# Design review: a minibinder against a Bacteroidota rhodanese domain-containing protein

The starting design is a 69-residue, three-helix minibinder that lays its first helix along a rhodanese domain-containing protein from Bacteroidota. All structures and outcomes here are model predictions, not experimental results.

Target: MKTTILFAFISILMCSTSKSALPEYSKAKVSYSDFEALVKTVKSHRADRLIDCHQFLEKSKMDNVIILDTRSKNRYDRKHIKGAMHLNFSDFTQDNLAEIIPDKNTTILIYCNNNFDGDEINFASKIALPKPSEEKKKKTLSLALNIPTYINLYGYGYRNVYELSELISIFDQRVIYEGTTIQQLDN

Starting design: NDDEKAQEVARVMAMMAIAAHQNKAEDAGDGEITSEMLRDFIASVKRDGVPPKVVENIRQIYRDMGYDV

This is the structural model for those sequences.
């Protein structure tokens, strides 16, 4: 009689408050399968777009070609290839890329720290070594920005990407640098 | 083969996370990559539906670098 009515109200109230108290959010716009497909596609696309220093410098002189440095702003400001534009890899968005590269047909030449030998202050090598105690057979892990940069440029729709493939001595006179460390030396 | 592809994707994912943190740390004038940061990244990729084999490959890459994950 009285007890039965009370249980019915409590049950209904508990169900209602549980559901209505928590917002139902959409899923994040994240797709592992899209990323996996992108890595596969880039592996093939990049294979024909690894260029040496001569080709890099010759392409850099052509119309609608840019050199893109995706290192930190700190490292870019200190020393970079003359004429390189800057966008930190961690700041890549559709809008940020379109702001510096409004034409998807622009040829983009990329480089990273691991392309230079002889300046560990401004072009510090990005290589991880395995633990000595565990593995003589494990490979070093390259942490070079060229792979992330290439993958993201491709994913944002930029197709005319070429990557510097050589390890270049900082004393190679073909390459001209800009930055605060260069200005200080000229003084 | 599928094992090699899973390892390649794991290497790219592991590398991207570190590269992004290093760029930010260099601009902030501080910022060590910590085991906690990498544990949080691993948890996020699990939550995002990354296959368990790829997640374990990422974990092993970070362990090989000396992180406690």
């Amino acid at each position: 009689m009285k007890t039965t009515i009370l249980f019915a109200f409590i049950s209904i109230l508990m169900c209602s408050t549980s559901k209505s108290a928590l917002p139902e959010y959409s899923k994040a716009k994240v797709s592992y399968s899209d990323f996996e497909a992108l890595v596969k596609t880039v592996k093939s696309h990049r294979a024909d777009r690894l260029i040496d220093c001569h080709q890099f410098l010759e392409k850099s002189k052509m119309d609608n070609v840019i050199i893109l440095d995706t290192r930190s702003k700190n490292r870019y400001d200190r020393k970079h290839i003359k004429g390189a534009m800057h966008l930190n890899f961690s700041d890549f968005t559709q809008d940020n890329l379109a702001e510096i590269i409004p034409d998807k047909n622009t040829t983009i030449l990329i480089y990273c720290n691991n392309n230079f030998d002889g300046d560990e202050i401004n072009f510090a090598s990005k290589i991880a070594l395995p633990k000595p105690s565990e593995e003589k057979k494990k490979k070093t892990l390259s942490l070079a920005l060229n792979i992330p940069t290439y993958i993201n440029l491709y994913g944002y729709g930029y197709r005319n990407v070429y990557e510097l493939s050589e390890l270049i001595s900082i004393f190679d006179q073909r390459v001209i640098y800009e930055g605060t460390t260069i200005q200080q030396l000229d003084n | 083969n599928d094992d090699e592809k899973a390892q390649e994707v794991a290497r790219v994912m592991a590398m991207m996370a570190i590269a992004a943190h290093q760029n930010k740390a260099e601009d902030a004038g501080d910022g060590e990559i910590t085991s906690e940061m990498l544990r949080d990244f691993i948890a996020s990729v699990k939550r995002d539906g990354v296959p368990p084999k790829v997640v374990e490959n990422i974990r092993q890459i970070y362990r090989d670098m000396g992180y406690d994950v």

In helix 1, binder V9, V12, M13, M15 and M16 cover a hydrophobic target surface that includes Y32, F35, F89 and P148. Further along, binder N23, E26 and D27 hydrogen-bond around target S72 and N88. Binder V50, P51 and V54 gather at target Y32.

## Step 1: E8S and A19I

In helix 1, binder E8 forms a salt bridge with target K43, and A19 grazes target L145. The bottom line is much poorer predicted binding, so the starting design remains the running best.

Binder I19 reaches target L143, L145 and P148, but the salt bridge goes and binder M15 and M16 lose some packing. Lost charge pairing, crowding or both may be responsible.

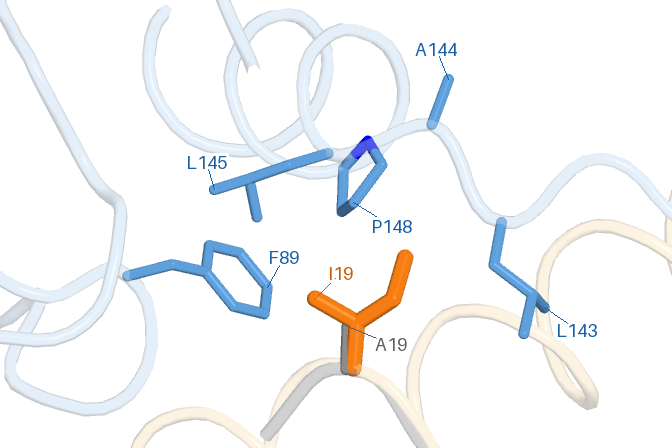
A19I near target L143, L145 and P148, with the old side chain gray, the new one orange and target residues blue. These views use one predicted model apiece and draw its polar contacts as dashes; the text counts only contacts that most of the models share.

## Step 2: N23Y and D64A

Binder N23 hydrogen-bonds to target N88 and the T70 backbone; D64, in helix 3, pairs with target K138. The variant is predicted to bind far more loosely than the running best and is dropped.

It cannot be placed reliably on the target. Tyrosine may be too large for this polar site, though the lost charge could also matter.

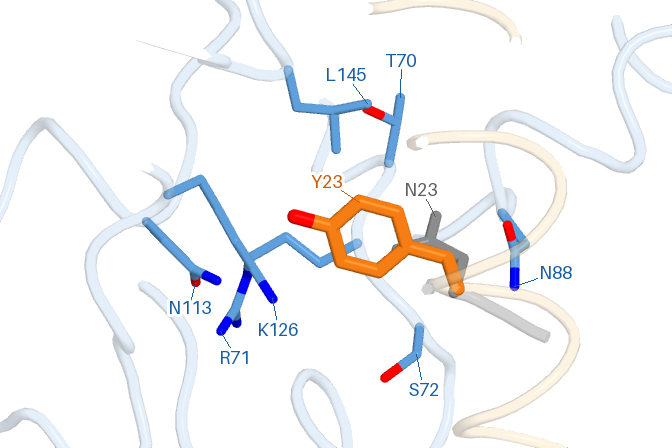
N23Y with target T70, R71, S72 and N88.

## Step 3: Q22G and N23T

Binder Q22 brushes target K126, while N23 sits among target T70, R71, S72 and N88. For this binder, the pair is predicted to be roughly neutral, and it is not adopted.

Binder T23 still hydrogen-bonds to target N88 and meets L145, while binder E26 gains a salt bridge to target R75. A small polar substitute appears tolerable here.

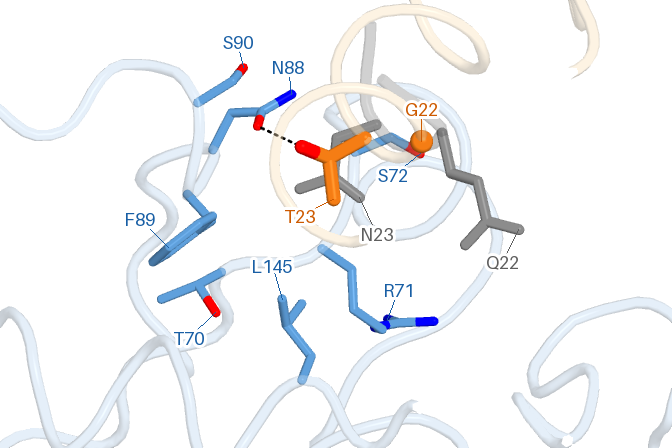
N23T and Q22G with target S72, N88 and L145.

## Step 4: E8Q and P51S

Binder E8 pairs with target K43, and loop residue P51 rests on target Y32. The prediction comes down to much poorer binding; neither replacement stays.

Binder Q8 touches target V39 but cannot form a salt bridge, and S51 leaves the tyrosine ring. Either loss could explain the decline.

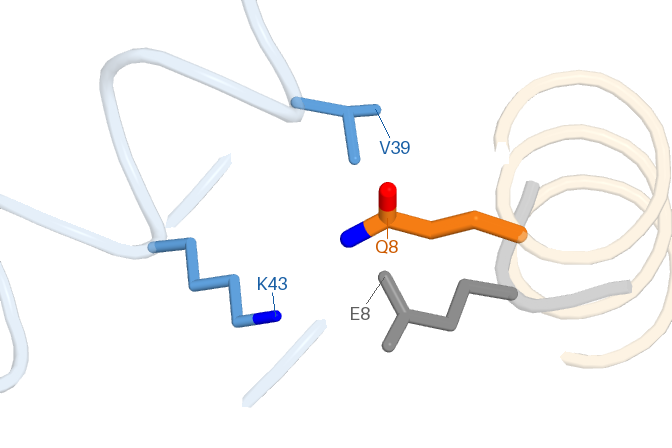
E8Q with target V39 and K43.

## Step 5: A6E and M16F

In helix 1, binder A6 makes no lasting contact, whereas M16 nestles among target F35, F89, P148 and I151. Modelled binding is looser than for the running best, which stands.

Binder F16 keeps those partners and adds target F9, and E6 skims target Y32. The binder shifts, losing its E8 salt bridge and some M15 packing, which may outweigh the gain.

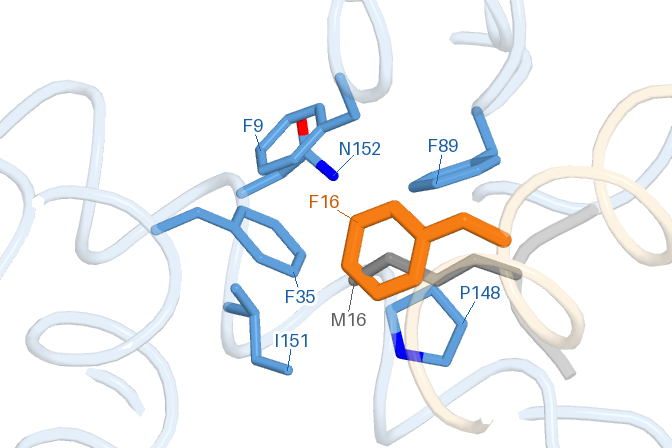
M16F with target F9, F35, F89 and P148.

## Step 6: M16F and G29D

Binder M16 occupies that same hydrophobic patch, and loop residue G29 has no regular target partner. Together, these replacements are predicted to hinder binding and are set aside.

Binder F16 retains methionine's partners and D29 finds none, so the contacts leave the result unexplained. The loop may need glycine's backbone freedom.

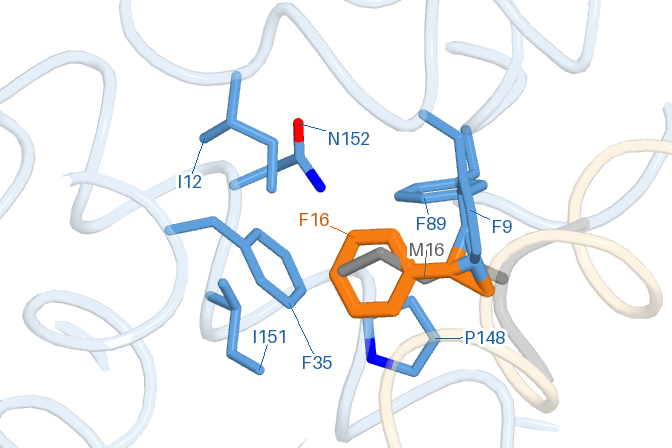
M16F with target F35, F89, P148 and I151.

## Step 7: D48M and P51Y

Binder D48, in helix 2, lies against target V30, and P51 against target Y32. The net prediction is poorer binding, and the pair is discarded.

Binder M48 still meets target V30, but neither Y51 nor binder V54 holds target Y32. Disturbing that cluster is a plausible cost.

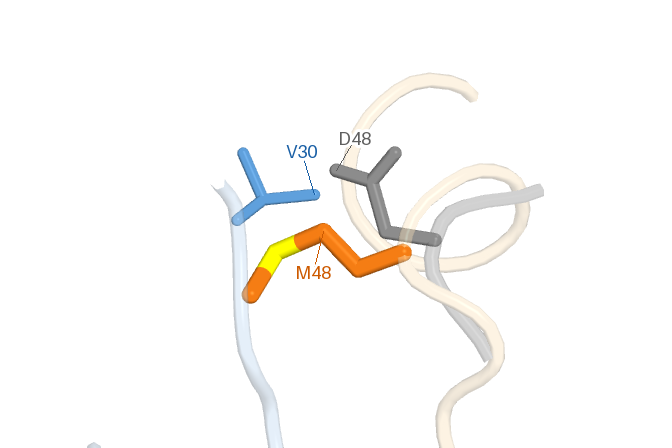
D48M beside target V30.

## Step 8: K24R and G29D

Binder K24, in helix 1, leans on target S90; G29 has no stable contact. The variant is expected to bind more loosely than the running best and is not kept.

Binder R24 only grazes target S90, and D29 remains unengaged. G29D also features in step 6, making it a suspect, although it is never tested alone.

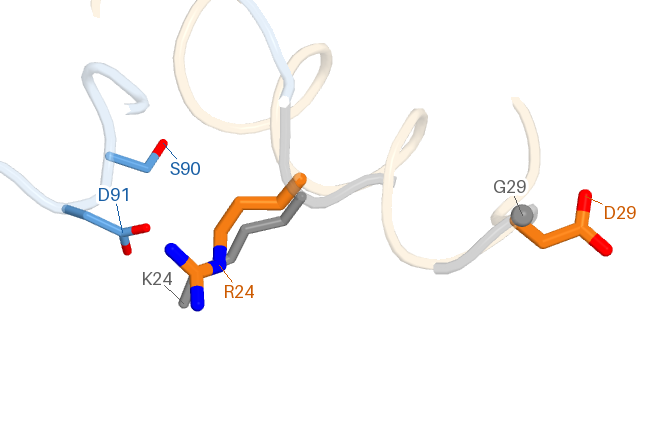
K24R and G29D with target S90 and D91.

## Step 9: M13E and A20M

In helix 1, binder M13 contacts target F35 and A20 contacts target F89. For this binder, the pair is predicted to hinder binding severely and is rejected.

Binder E13 stays against target F35, M20 moves to target S90, and D64 loses its packing with target K138. A carboxylate on a hydrophobic surface is probably costly, though M20 may contribute.

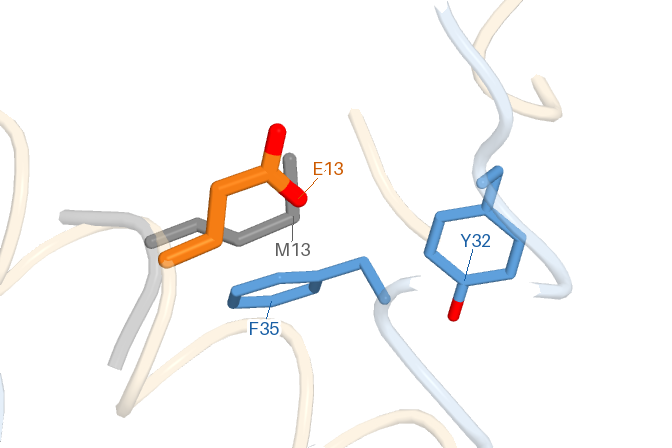
M13E with target Y32 and F35.

## Step 10: A20T and N23T

Binder A20 sits on target F89, and N23 links target T70 and N88. The upshot is poorer predicted binding, leaving the running best unchanged.

Binder T20 makes only glancing contacts, while T23 keeps a bond to target N88 but not T70. Since N23T is tolerated in step 3, suspicion leans toward T20, whose branched side chain suits helices less than alanine.

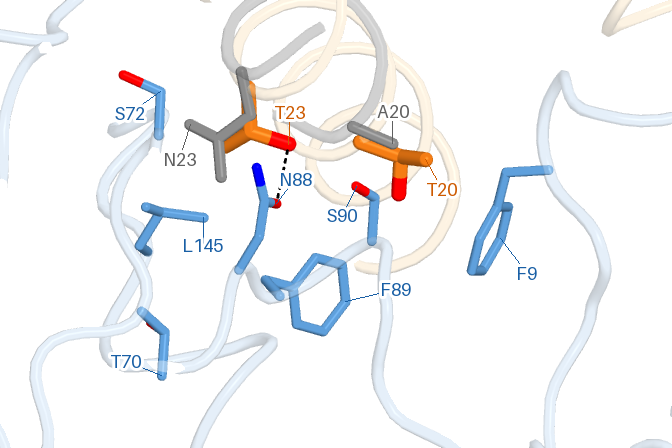
N23T and A20T with target N88, F89, S90 and L145.

## Step 11: K5R and A20Y

Binder K5, early in helix 1, lies near the like-charged target K40, and A20 touches target F89. Predicted binding is tighter than for the running best, so both replacements carry forward.

Binder R5 forms a salt bridge with target E36, and Y20 reaches target M14 and S90. Better charge pairing and broader aromatic packing could each help; this step does not separate them.

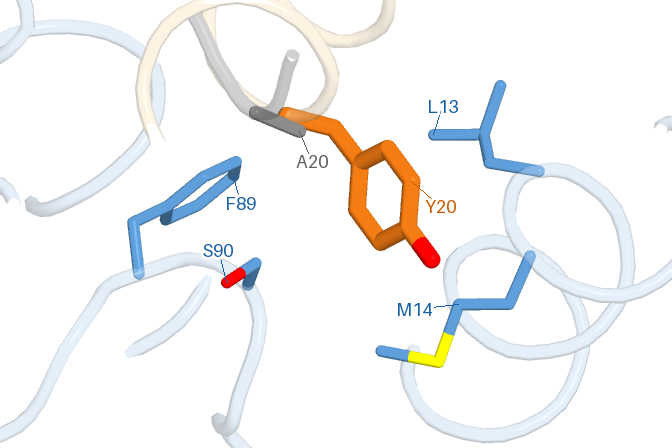
A20Y with target L13, M14, F89 and S90.

## Step 12: Y20L and E26I

Binder Y20 contacts target M14 and S90. Binder E26 hydrogen-bonds to target S72, touches R75 and pairs with K126. These replacements are expected to hinder binding greatly and are dropped.

No dependable bound arrangement emerges. Isoleucine cannot reproduce glutamate's polar interactions, and losing the ring may add to the damage.

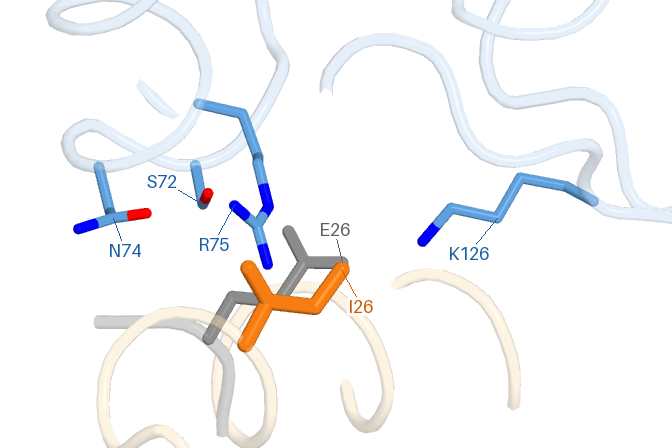
E26I with target S72, N74, R75 and K126.

## Step 13: A17M and V54L

Binder A17, in helix 1, has no persistent partner; V54, in helix 3, touches target Y32. On balance, computed binding is poorer, and neither replacement is retained.

The binder shifts, and neither new side chain engages the target. Their extra bulk may disturb how the helices fit together.

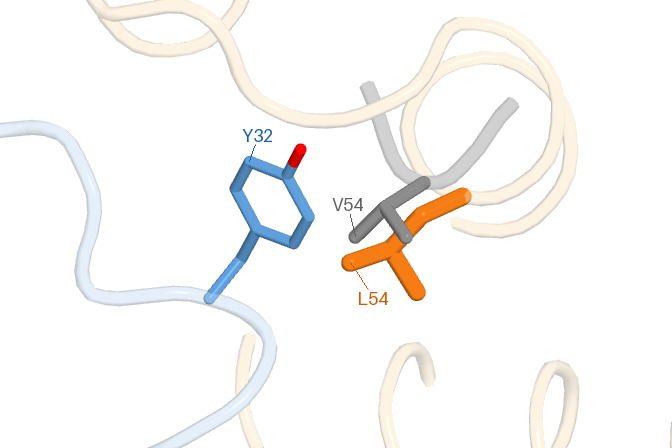
V54L with target Y32.

## Step 14: M16F and M65A

Binder M16 now contacts target F35, P148 and I151, while M65, in helix 3, contacts target A128 and L143. The variant is predicted to bind more tightly than the running best and takes its place.

The pose adjusts: binder F16 adds target F89 and N152, Y20 gains target F89, and N23 bonds to the target S72 backbone. Binder A65 only brushes target K137 and L141. Given the declines with M16F in steps 5 and 6, context seems decisive. Alanine may let the ring settle, or may supply the benefit itself.

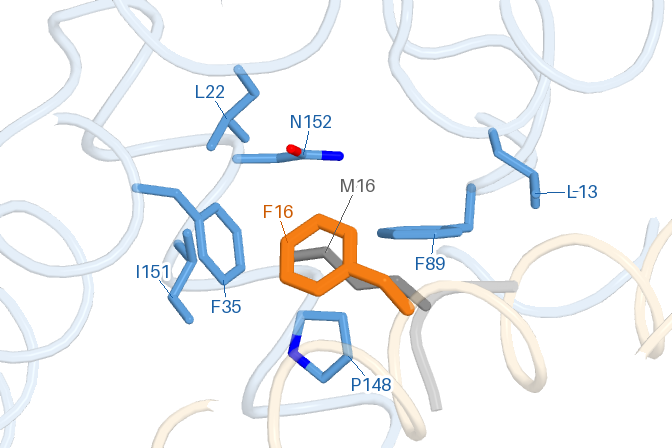
M16F with target F35, F89, P148, I151 and N152.

## Step 15: F16S and N23W

Binder F16 fills the patch around target F35 and F89, and N23 bonds to target T70, S72 and N88. The bottom line is far poorer predicted binding, and the pair is discarded.

The variant's placement is uncertain. Serine probably underfills the hydrophobic site, while tryptophan may overfill the polar one.

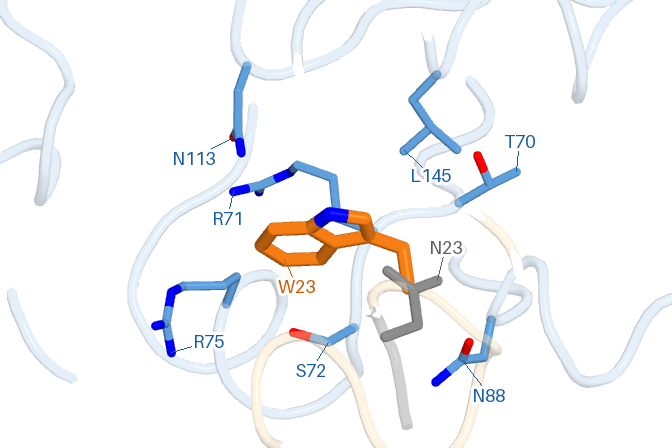
N23W laid onto the earlier design's pose, with target T70, R71, S72 and N88.

## Step 16: Y20A and A65E

Binder Y20 covers target F89 and S90, and A65 skims target K137 and L141. Expected binding is looser than for the running best, which stays.

In a shifted pose, binder A20 meets target I5 and F89 and bonds through its backbone to S90. Binder E65 finds only faint contacts, and K24 leaves target S90. The result fits a useful role for tyrosine, but the added charge could also be responsible.

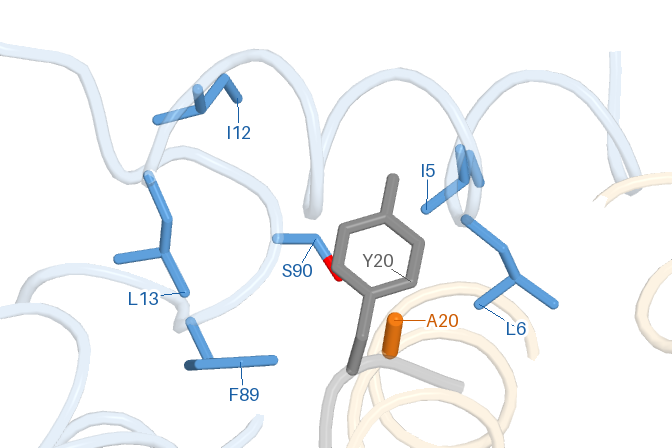
Y20A with target I5, F89 and S90.

## Step 17: A19G and E32D

Binder A19 rests on target F89 and P148; binder loop residue E32 has no settled contact. For this binder, the pair is modelled as about neutral and is not carried forward.

Binder G19 makes only light contact, D32 pairs with target K126, and N23 trades bonds to the target backbone at T70 and S72 for F89. Gains and losses may cancel.

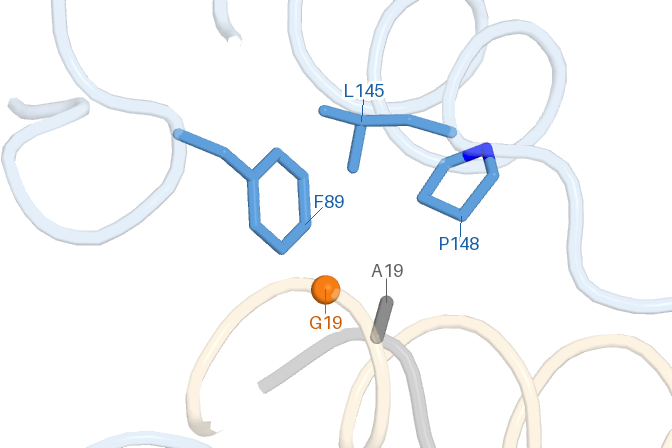
A19G with target F89, L145 and P148.

## Step 18: I18H and A19G

In helix 1, binder I18 by now lacks a steady partner, while A19 touches target F89 and P148. Overall, predicted binding is essentially unaffected, and the running best stands.

As the binder shifts, G19 makes little contact and N23 loses target R71 and S72. Binder H18 and M15 reach target L143 and R5 regains target E36, which may compensate.

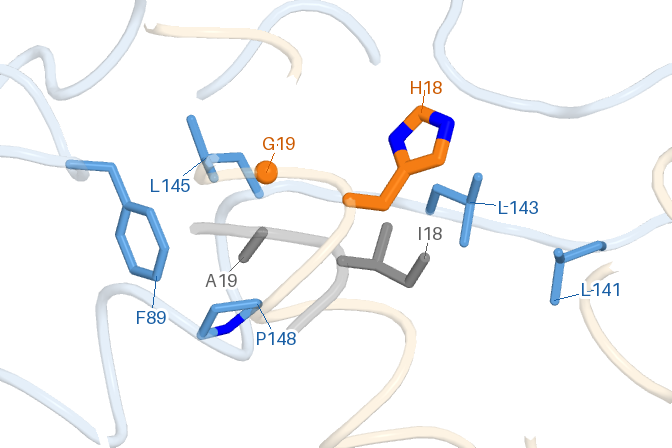
A19G and I18H with target F89, L143, L145 and P148.

## The final design: K5R, M16F, A20Y and M65A

The best design overall comes from step 14 and is predicted to bind far better than the start, with a confidently modelled interface.

Final design: NDDERAQEVARVMAMFAIAYHQNKAEDAGDGEITSEMLRDFIASVKRDGVPPKVVENIRQIYRDAGYDV

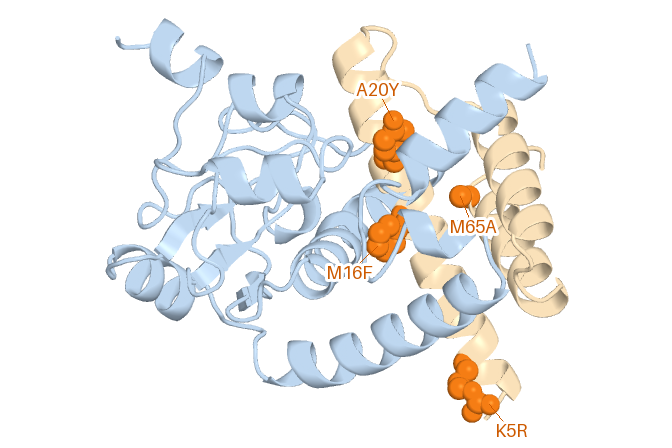
The final complex, with the target pale blue, the binder pale orange and the side chains of K5R, M16F, A20Y and M65A as orange spheres.

## What this target wants

The predictions favor a helix with a hydrophobic middle and polar ends. Binder V9, V12, M13, M15 and F16 supply nonpolar packing around target Y32, F35, F89 and P148. The favored combinations are F16 with a small A65, and aromatic Y20 with R5. No replacement is tested alone, and the R5 salt bridge is not a steady feature of the final interface.

At one end, the models favor an acid at binder position 8, facing target K43. At the other, they favor a compact hydrogen-bonding residue at 23, with E26 and D27 engaging the target around S72 and N88. Binder position 19 appears best kept small, and V50, P51 and V54 best kept against target Y32.

The paired results argue against large aromatics at binder position 23, an acid at 13, serine at 16, a hydrophobic residue at 26 and aspartate in place of the loop glycine at 29.